The target is ribosomal RNA large subunit methyltransferase E, a bacterial enzyme that methylates ribosomal RNA. The site is a β-strand rich in lysine and arginine, together with the neighbouring loops and helices.

Target sequence: MPKPFQIHDPYFIKAKKMGYRARSAFKLLELQERYNLIKPNMNVLDVGAAPGSFLQVIAKIVGQKGKVVGIDIQKIDPNFGYPNIFLLQESIFEYEKICDFLENIGISNKSPDENPEFDLITSDIAPATTGMTGVDQYKSVELNLAILEVAKAFLKKDATLVLKVFVGEDVNDLIVPIKQHFKKLSRFKPKACRDRSFEEYFICQGKK

Starting design, a 79-residue minibinder: MAEELNLSDAQLEAILAEARQRGAENGLEDITITITPEPDSDPDGPTYYVKVEAPNDEDDFEDSYSFAVKPPSDDDDDQ

Backbone model:
């Protein structure tokens, strides 16, 4: 007989009370306080956006002039109350479909010498949890490498990429290409993360 | 130093020990540790942000690890 989980997670209760779709909103709010990631009028891509808690935080700060894009394999309830949120239900691995969608909303994909359109890319993406730690950690690296390919094409020079990472033995397969494309890596474990998770956030600053 | 952060010596050493352990787990060596109090107090007591950073390498790549901590209870020195 499995033990029941404790349902009284204070961040889960607080999220519902404050109108956030998930507790992960508080992870982004903590990152925002520490790193000042989100500013008015930014164009922001959020990967792994379902159910939309990061999008809620981002849209409130960027205001109506920025474009806020959410990508997830799961459908996201579009009722945010902001006209500048654009949603794509698609896998991050479907690079050409992502490029086509972004072009249709006025975000151009150009060669590396062109001017990319995003001021910030965030990701709260996680693999479907298998319970096998090494498998989930490896899948996290694969997902984040796909996001890095999107960042190489669409993230402005000097801009920031934020990744959720399940840290394990394979993490250097992600850190090495991060070092090649960014000037700075700050790894952060938010208070809202469960203490025993391998979850960290990589704040990759100074896109080369 | 501990007095400036409103920490006992035992609390400071516990935070530093955790910072060194987490730095090592993240492959950071020859580290600098920075402790910053959180400006808004939590009802459960103060929170501190701890940054562990390695020296810049020959490519000027900056690498750090940061986390939040509440100091351990200090029944002996919290007077």
């Amino acid at each position: 007989m499995p033990k029941p989980f404790q349902i009284h997670d204070p961040y889960f209760i607080k999220a519902k009370k404050m109108g956030y779709r998930a507790r992960s909103a508080f992870k982004l709010l903590e990152l925002q306080e520490r790193y000042n990631l989100i500013k008015p009028n930014m164009n922001v891509l959020d990967v792994g956006a379902a159910p939309g808690s990061f999008l809620q935080v981002i849209a409130k700060i960027v205001g109506q002039k920025g474009k806020v894009v959410g990508i997830d394999i799961q459908k996201i309830d579009p009722n945010f109350g902001y006209p500048n949120i654009f949603l794509l239900q698609e896998s991050i691995f479907e690079y050409e479909k992502i490029c086509d969608f972004l072009e249709n909303i006025g975000i151009s994909n150009k060669s590396p010498d062109e001017n990319p359109e995003f001021d910030l890319i965030t990701s709260d993406i996680a693999p479907a949890t298998t319970g096998m730690t090494g498998v989930d950690q490896y899948k996290s690296v694969e997902l984040n490498l796909a996001i890095l390919e999107v960042a190489k094409a669409f993230l402005k020079k000097d801009a920031t990429l934020v990744l959720k990472v399940f840290v394990g033995e394979d993490v250097n397969d992600l850190i090495v290409p991060i070092k090649q494309h960014f000037k700075k890596l700050s790894r952060f474990k938010p208070k809202a993360c469960r203490d025993r998770s391998f979850e960290e956030y990589f704040i990759c600053q100074g896109k080369k | 130093m501990a007095e400036e952060l409103n920490l006992s010596d035992a609390q400071l050493e516990a935070i530093l020990a955790e910072a060194r352990q987490r730095g090592a787990e993240n492959g950071l060596e020859d580290i600098t540790i920075t402790i910053t109090p959180e400006p808004d107090s939590d009802p459960d007591g103060p929170t501190y942000y701890v940054k562990v950073e390695a020296p810049n390498d020959e490519d000027d790549f900056e690498d750090s690890y940061s986390f939040a901590v509440k100091p351990p209870s200090d029944d002996d020195d919290d007077q």

Every structure here is a prediction, and every statement about binding is computed from those structures rather than measured.

At the start, the binder's third strand pairs with the target's stretch from Lys183 to Lys189, using backbone hydrogen bonds from binder residues Glu62, Ser64 and Ser66. Each step mutates the best design so far, called the parent.

## Step 1: A68F

Binder Ala68, in the third strand, rests against target Lys191. With A68F, the binder is predicted to associate with the target more readily than the parent does, and the mutation is kept.

Phe68 retains Lys191 and also reaches target Arg34, Phe188 and Pro190. Elsewhere, binder Tyr49 loses its hydrogen bond to target Glu30, and binder Ser66 its contact with Phe188. The ring probably outweighs these losses by covering nonpolar surface that a methyl group cannot reach.

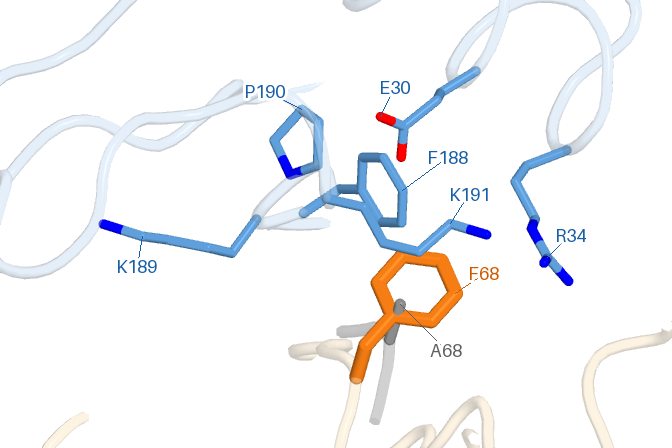
A68F, with the old side chain in gray, the new one in orange, and target residues including Arg34, Phe188, Pro190 and Lys191 in blue. In every panel, a dashed line is a polar contact in that particular model; the discussion ignores those that don't recur across predictions.

## Step 2: E62M

Binder Glu62 pairs through its backbone with target Lys183 and Leu185, while its side chain lies along Lys184 and forms a salt bridge to it. The E62M variant is expected to bind far more weakly than the parent and is dropped.

No reliable bound arrangement emerges. Methionine offers length without charge, so the lost salt bridge is a likely cause.

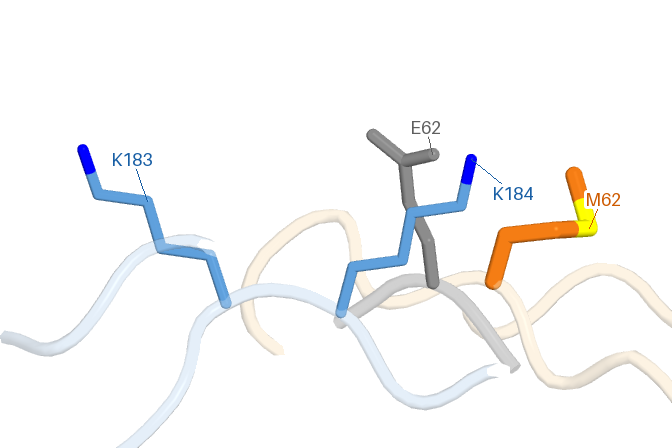
E62M beside target Lys183 and Lys184.

## Step 3: E62R+S66K

Both mutations put positive charge on the pairing strand, where binder Glu62 bridges to target Lys184 and binder Ser66 hydrogen-bonds to the backbone of target Arg187 and Lys189. For E62R+S66K, modelled binding is far weaker than that of the parent, which stays.

The variant cannot be placed with confidence. Repulsion from the basic site is plausible, but this step cannot divide the blame between the mutations.

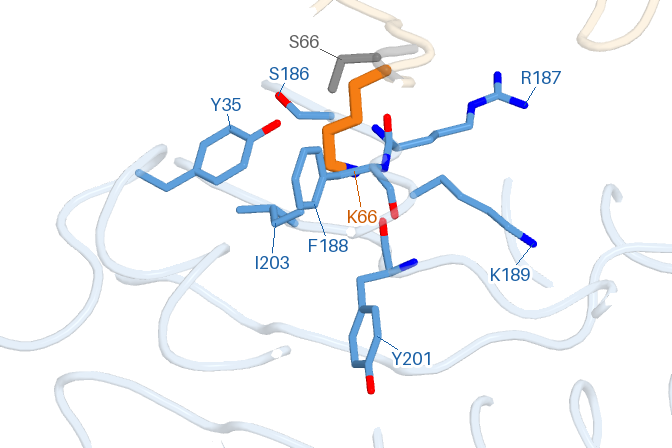
S66K, with the variant laid onto the parent's pose, near target Tyr35, Arg187, Phe188 and Lys189.

## Step 4: D42S

Binder Asp42 sits in a loop and has no lasting contact with the target. With D42S, predicted binding stays about where it was, and the parent is retained. Ser42 also finds no steady partner, which probably explains why the charge matters little here.

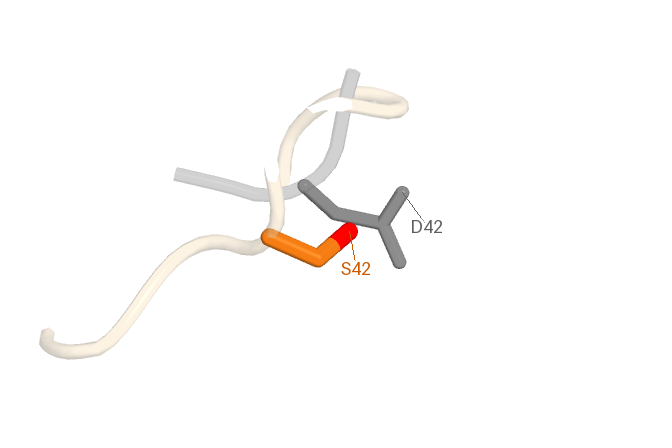
D42S, with no target residue near enough to draw.

## Step 5: N26A

Binder Asn26, in the first helix, hydrogen-bonds to target Arg187 in the starting design, but only grazes Arg187 and Glu200 in the parent. The target is predicted to take up the N26A variant more readily, so this becomes the parent.

Ala26 just brushes Arg187, and binder Asp63 loses its salt bridge to that residue. The contacts do not explain the gain; alanine's preference for helices may.

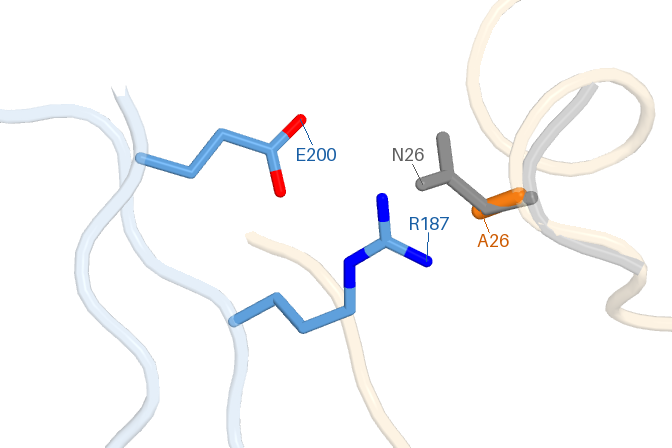
N26A beside target Arg187 and Glu200.

## Step 6: F68R

In the current parent, binder Phe68 lies against target Phe188, Pro190 and Lys191. The F68R variant is expected to show far weaker binding and is set aside.

Arg68 keeps Lys191 and forms a salt bridge with target Glu30, and the bridge from binder Asp63 to target Arg187 returns. However, position 68 no longer covers Phe188 or Pro190. Salt bridges must compete with water, and here they seem a poor substitute for nonpolar packing.

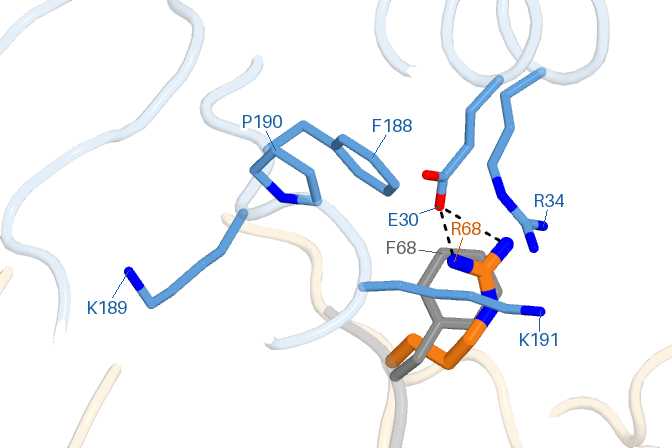
F68R among target Glu30, Arg34, Phe188, Pro190 and Lys191.

## Step 7: S64A

Binder Ser64, midway along the pairing strand, makes backbone hydrogen bonds with target Leu185 and Arg187 and also hydrogen-bonds to Ser186. Computed binding for S64A is far weaker than for the parent, so serine stays.

The prediction settles on no dependable complex. Alanine lacks only the hydroxyl, which suggests that a polar partner for Ser186 matters.

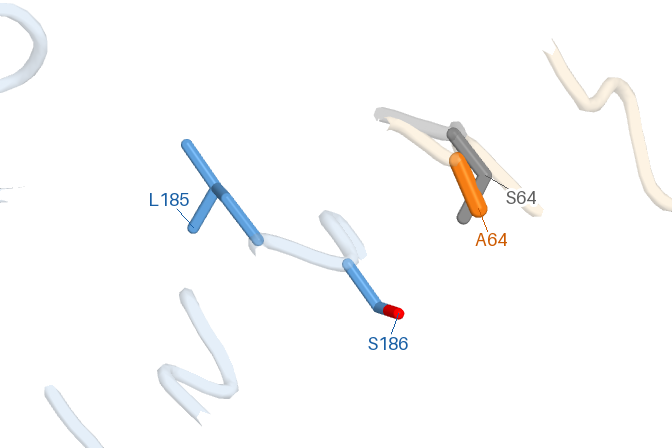
S64A beside target Leu185 and Ser186.

## Step 8: D63A

Binder Asp63, also in the third strand, now makes only glancing contact with target Leu185. With D63A, predicted binding goes up, and the mutation is carried forward.

Ala63 touches Leu185 just as lightly, so the contacts offer no explanation. Aspartate is a poor strand former, and replacing it may steady the backbone.

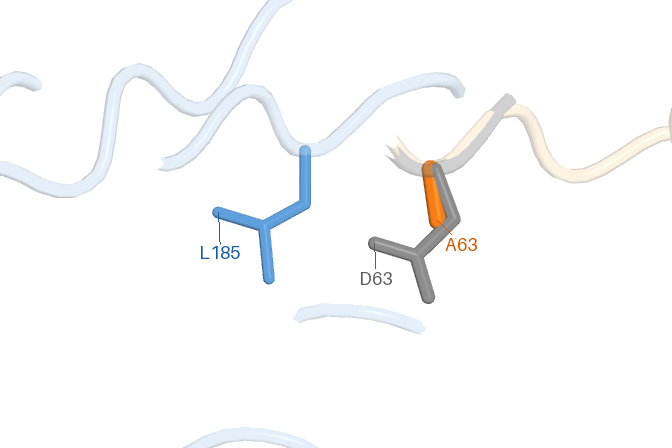
D63A beside target Leu185.

## Step 9: E38K

Binder Glu38 reaches from a loop to form salt bridges with target Arg34 and Lys191. In the prediction, the E38K variant associates less readily than the parent, and it is not kept.

Lys38 places positive charge near Arg34, and binder Phe68 loses its packing against target Arg34 and Pro190. The reversal probably turns attraction into repulsion and unsettles the neighbouring ring.

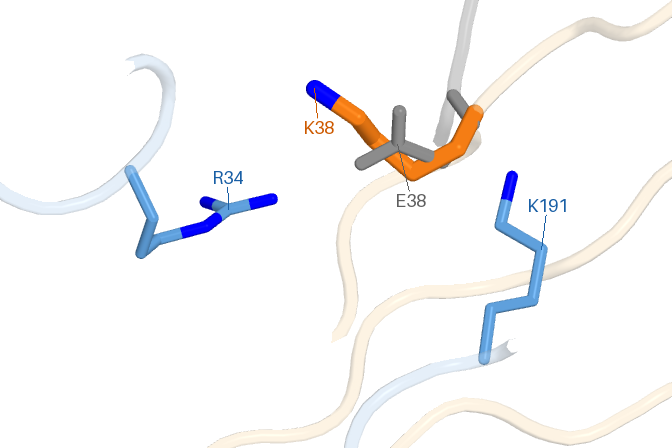
E38K with target Arg34 and Lys191.

## Step 10: F68L

Binder Phe68 now covers target Arg34, Phe188, Pro190 and Lys191. The F68L variant is expected to bind more weakly than the parent, so phenylalanine remains.

Leu68 packs against Lys191 alone, and binder Glu38 loses its salt bridge to that lysine. Hydrophobicity alone appears insufficient: spanning this patch seems to take a broad, flat ring.

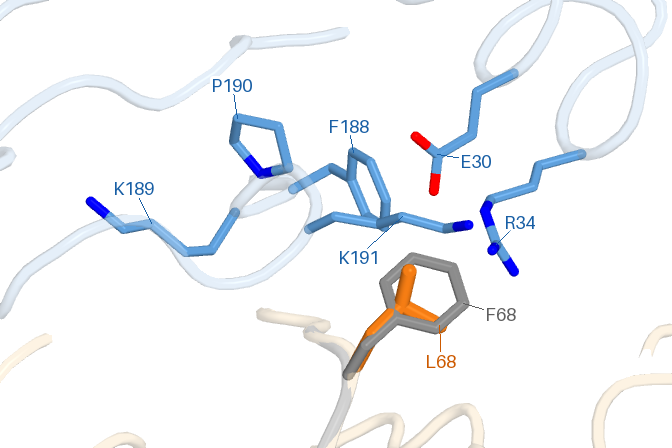
F68L among target Arg34, Phe188, Pro190 and Lys191.

## Step 11: F61N

Binder Phe61, in the loop before the third strand, nestles against target Lys179, Phe182, Lys183, Lys184 and Leu185. For F61N, modelled binding is far weaker than the parent's, and the mutation is discarded.

Asn61 merely skims Lys179, Phe182, Lys183 and Lys208, and binder Asp57 loses its salt bridge to Lys179. A small amide probably cannot replace a ring that packs against hydrophobic residues and the nonpolar stems of lysines.

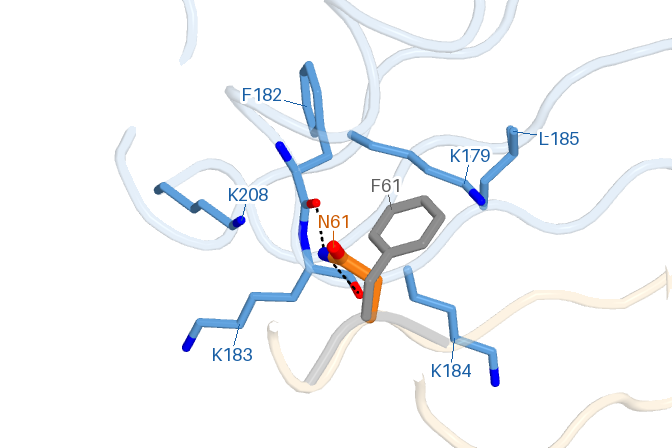
F61N among target Lys179, Phe182, Lys183, Lys184 and Leu185.

## Step 12: D60N

Binder Asp60, in the same loop, has only faint contact with target Lys183. With D60N, predicted binding holds roughly steady, and the parent stands. The contact from Asn60 is equally faint, suggesting that the charge here contributes little.

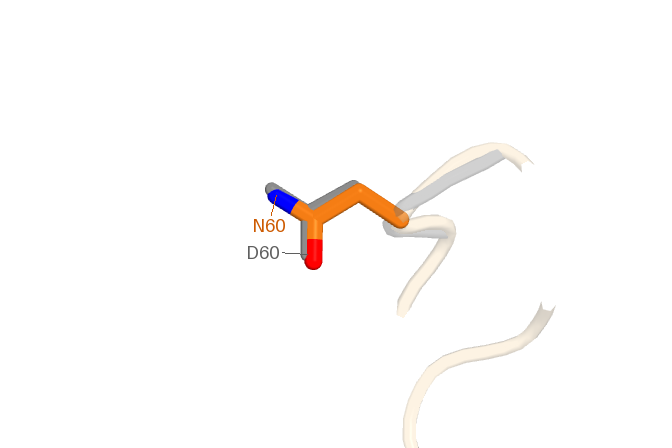
D60N, with no target residue close enough to show.

## Step 13: S64W

Binder Ser64 pairs with target Leu185 and Arg187 and hydrogen-bonds to Ser186. The S64W variant is predicted to associate far less readily than the parent and is dropped.

Its position on the target is uncertain, so no new contacts can be read. The bulky indole probably crowds the paired strands while failing to replace the bond to Ser186.

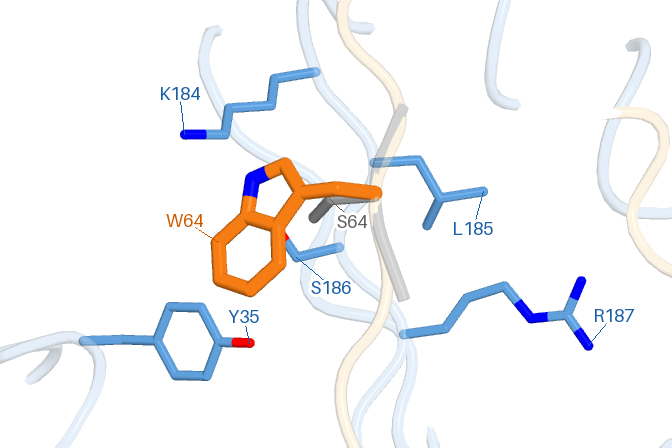
S64W near target Tyr35, Leu185, Ser186 and Arg187.

## Step 14: D60G+F67Y

Binder Asp60 brushes target Lys183 from the loop, and binder Phe67 brushes target Lys189 from the third strand. The D60G+F67Y variant is expected to bind more strongly than the parent, and both mutations are kept.

Gly60 and Tyr67 make the same marginal contacts, leaving the gain unexplained. Glycine might ease the turn into the strand, or tyrosine might better suit contact with water, but neither mutation is tested alone.

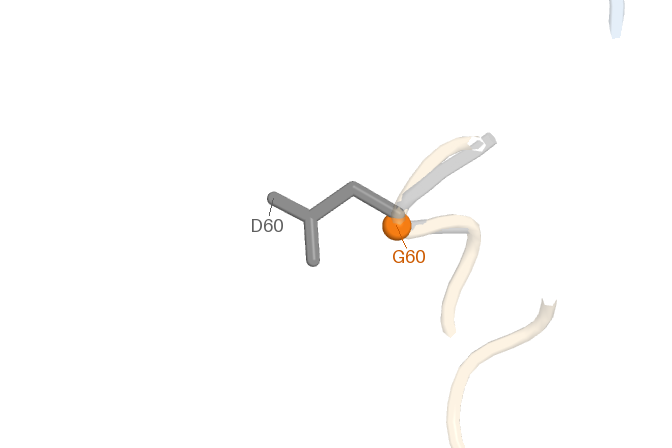
D60G, with no target residue within drawing range.

## Step 15: S64N

Binder Ser64 still holds target Leu185 and Arg187 through its backbone, alongside its hydrogen bond to Ser186. Computed binding for S64N is on par with that of the parent, which is retained.

Asn64 preserves all these bonds and also packs against Ser186. Taken with the alanine and tryptophan results, this suggests that the position needs a compact side chain able to hydrogen-bond.

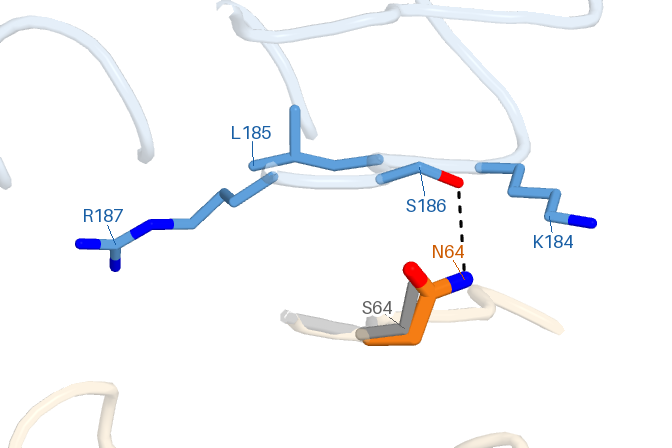
S64N beside target Lys184, Leu185, Ser186 and Arg187.

## Step 16: D76E

Binder Asp76 lies in the acidic tail, without a persistent target contact. With D76E, predicted binding is essentially unchanged, and the parent stays. Glu76 likewise has no steady partner, so its extra length probably has nothing to act on.

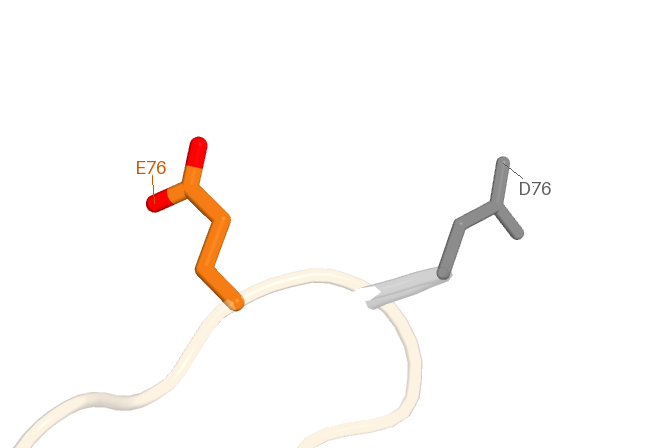
D76E, with the old binder laid onto the new pose and no target residue near enough to draw.

## Step 17: A26G

Binder Ala26, in the first helix, lightly touches target Arg187. The target is predicted to take up the A26G variant less readily than the parent, so alanine stays.

Gly26 makes the same light contact, so the cause may lie within the binder. Alanine favors a helix more than either glycine or asparagine does, which fits both results at this position.

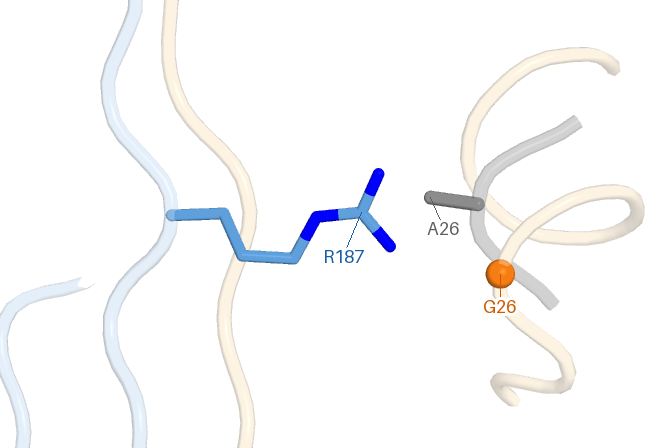
A26G beside target Arg187.

## Step 18: N6G+S66A

Binder Asn6 is a loop residue with no stable target contact, while binder Ser66 pairs through its backbone with target Arg187 and Lys189. With N6G+S66A, predicted binding stays about level, and neither mutation is adopted.

Gly6 remains unengaged, and Ala66 keeps the backbone bonds. Unless the two mutations offset each other, the hydroxyl at position 66 seems dispensable, unlike that at position 64.

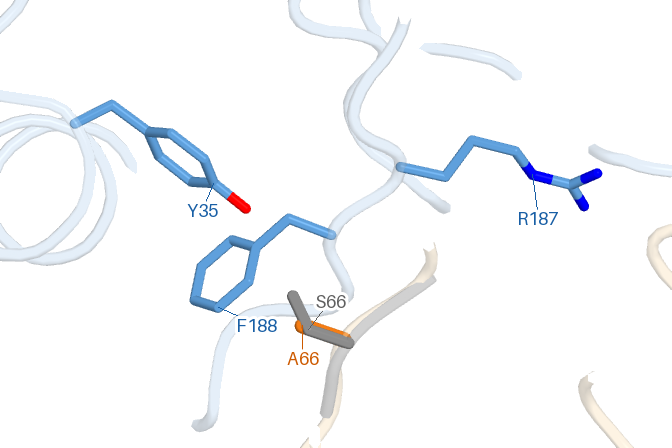
S66A near target Tyr35, Arg187 and Phe188.

## What the predictions favor

The best design comes from step 14 and carries N26A+D60G+D63A+F67Y+A68F. It is predicted to bind far more strongly than the starting design, and its interface is modelled with confidence.

Final sequence: MAEELNLSDAQLEAILAEARQRGAEAGLEDITITITPEPDSDPDGPTYYVKVEAPNDEDGFEASYSYFVKPPSDDDDDQ

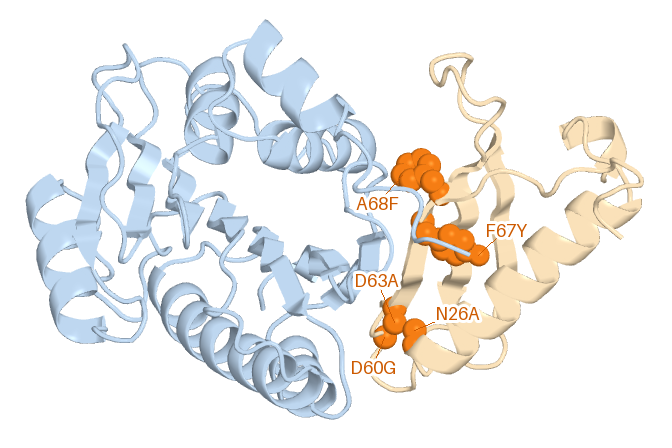
The whole final complex, with the target in pale blue, the binder in pale orange, and side chains that differ from the start as orange spheres.

The predictions favor a binder strand that pairs with the target through positions 62, 64 and 66, with an aromatic ring at each end. Binder Phe61 covers the surface around target Lys179, Phe182 and Leu185, and binder Phe68 spans target Arg34, Phe188, Pro190 and Lys191. Between them, position 62 favors glutamate, facing target Lys184, and position 64 favors serine or asparagine, bonded to target Ser186. Position 66 appears content with serine or alanine.

Around this core, the predictions prefer an acidic residue at binder position 38, near target Arg34, and alanine at positions 26 and 63, perhaps for the sake of the fold. Binder Tyr49 and Tyr65 add packing and Asp57 bridges to target Lys179, though no step tests them.

The changes to avoid, on these predictions, are replacing either flanking ring with a smaller or charged side chain, removing the charge at position 62, placing a nonpolar or bulky residue at 64, putting glycine in the helix at 26, and bringing positive charge up to this already basic site.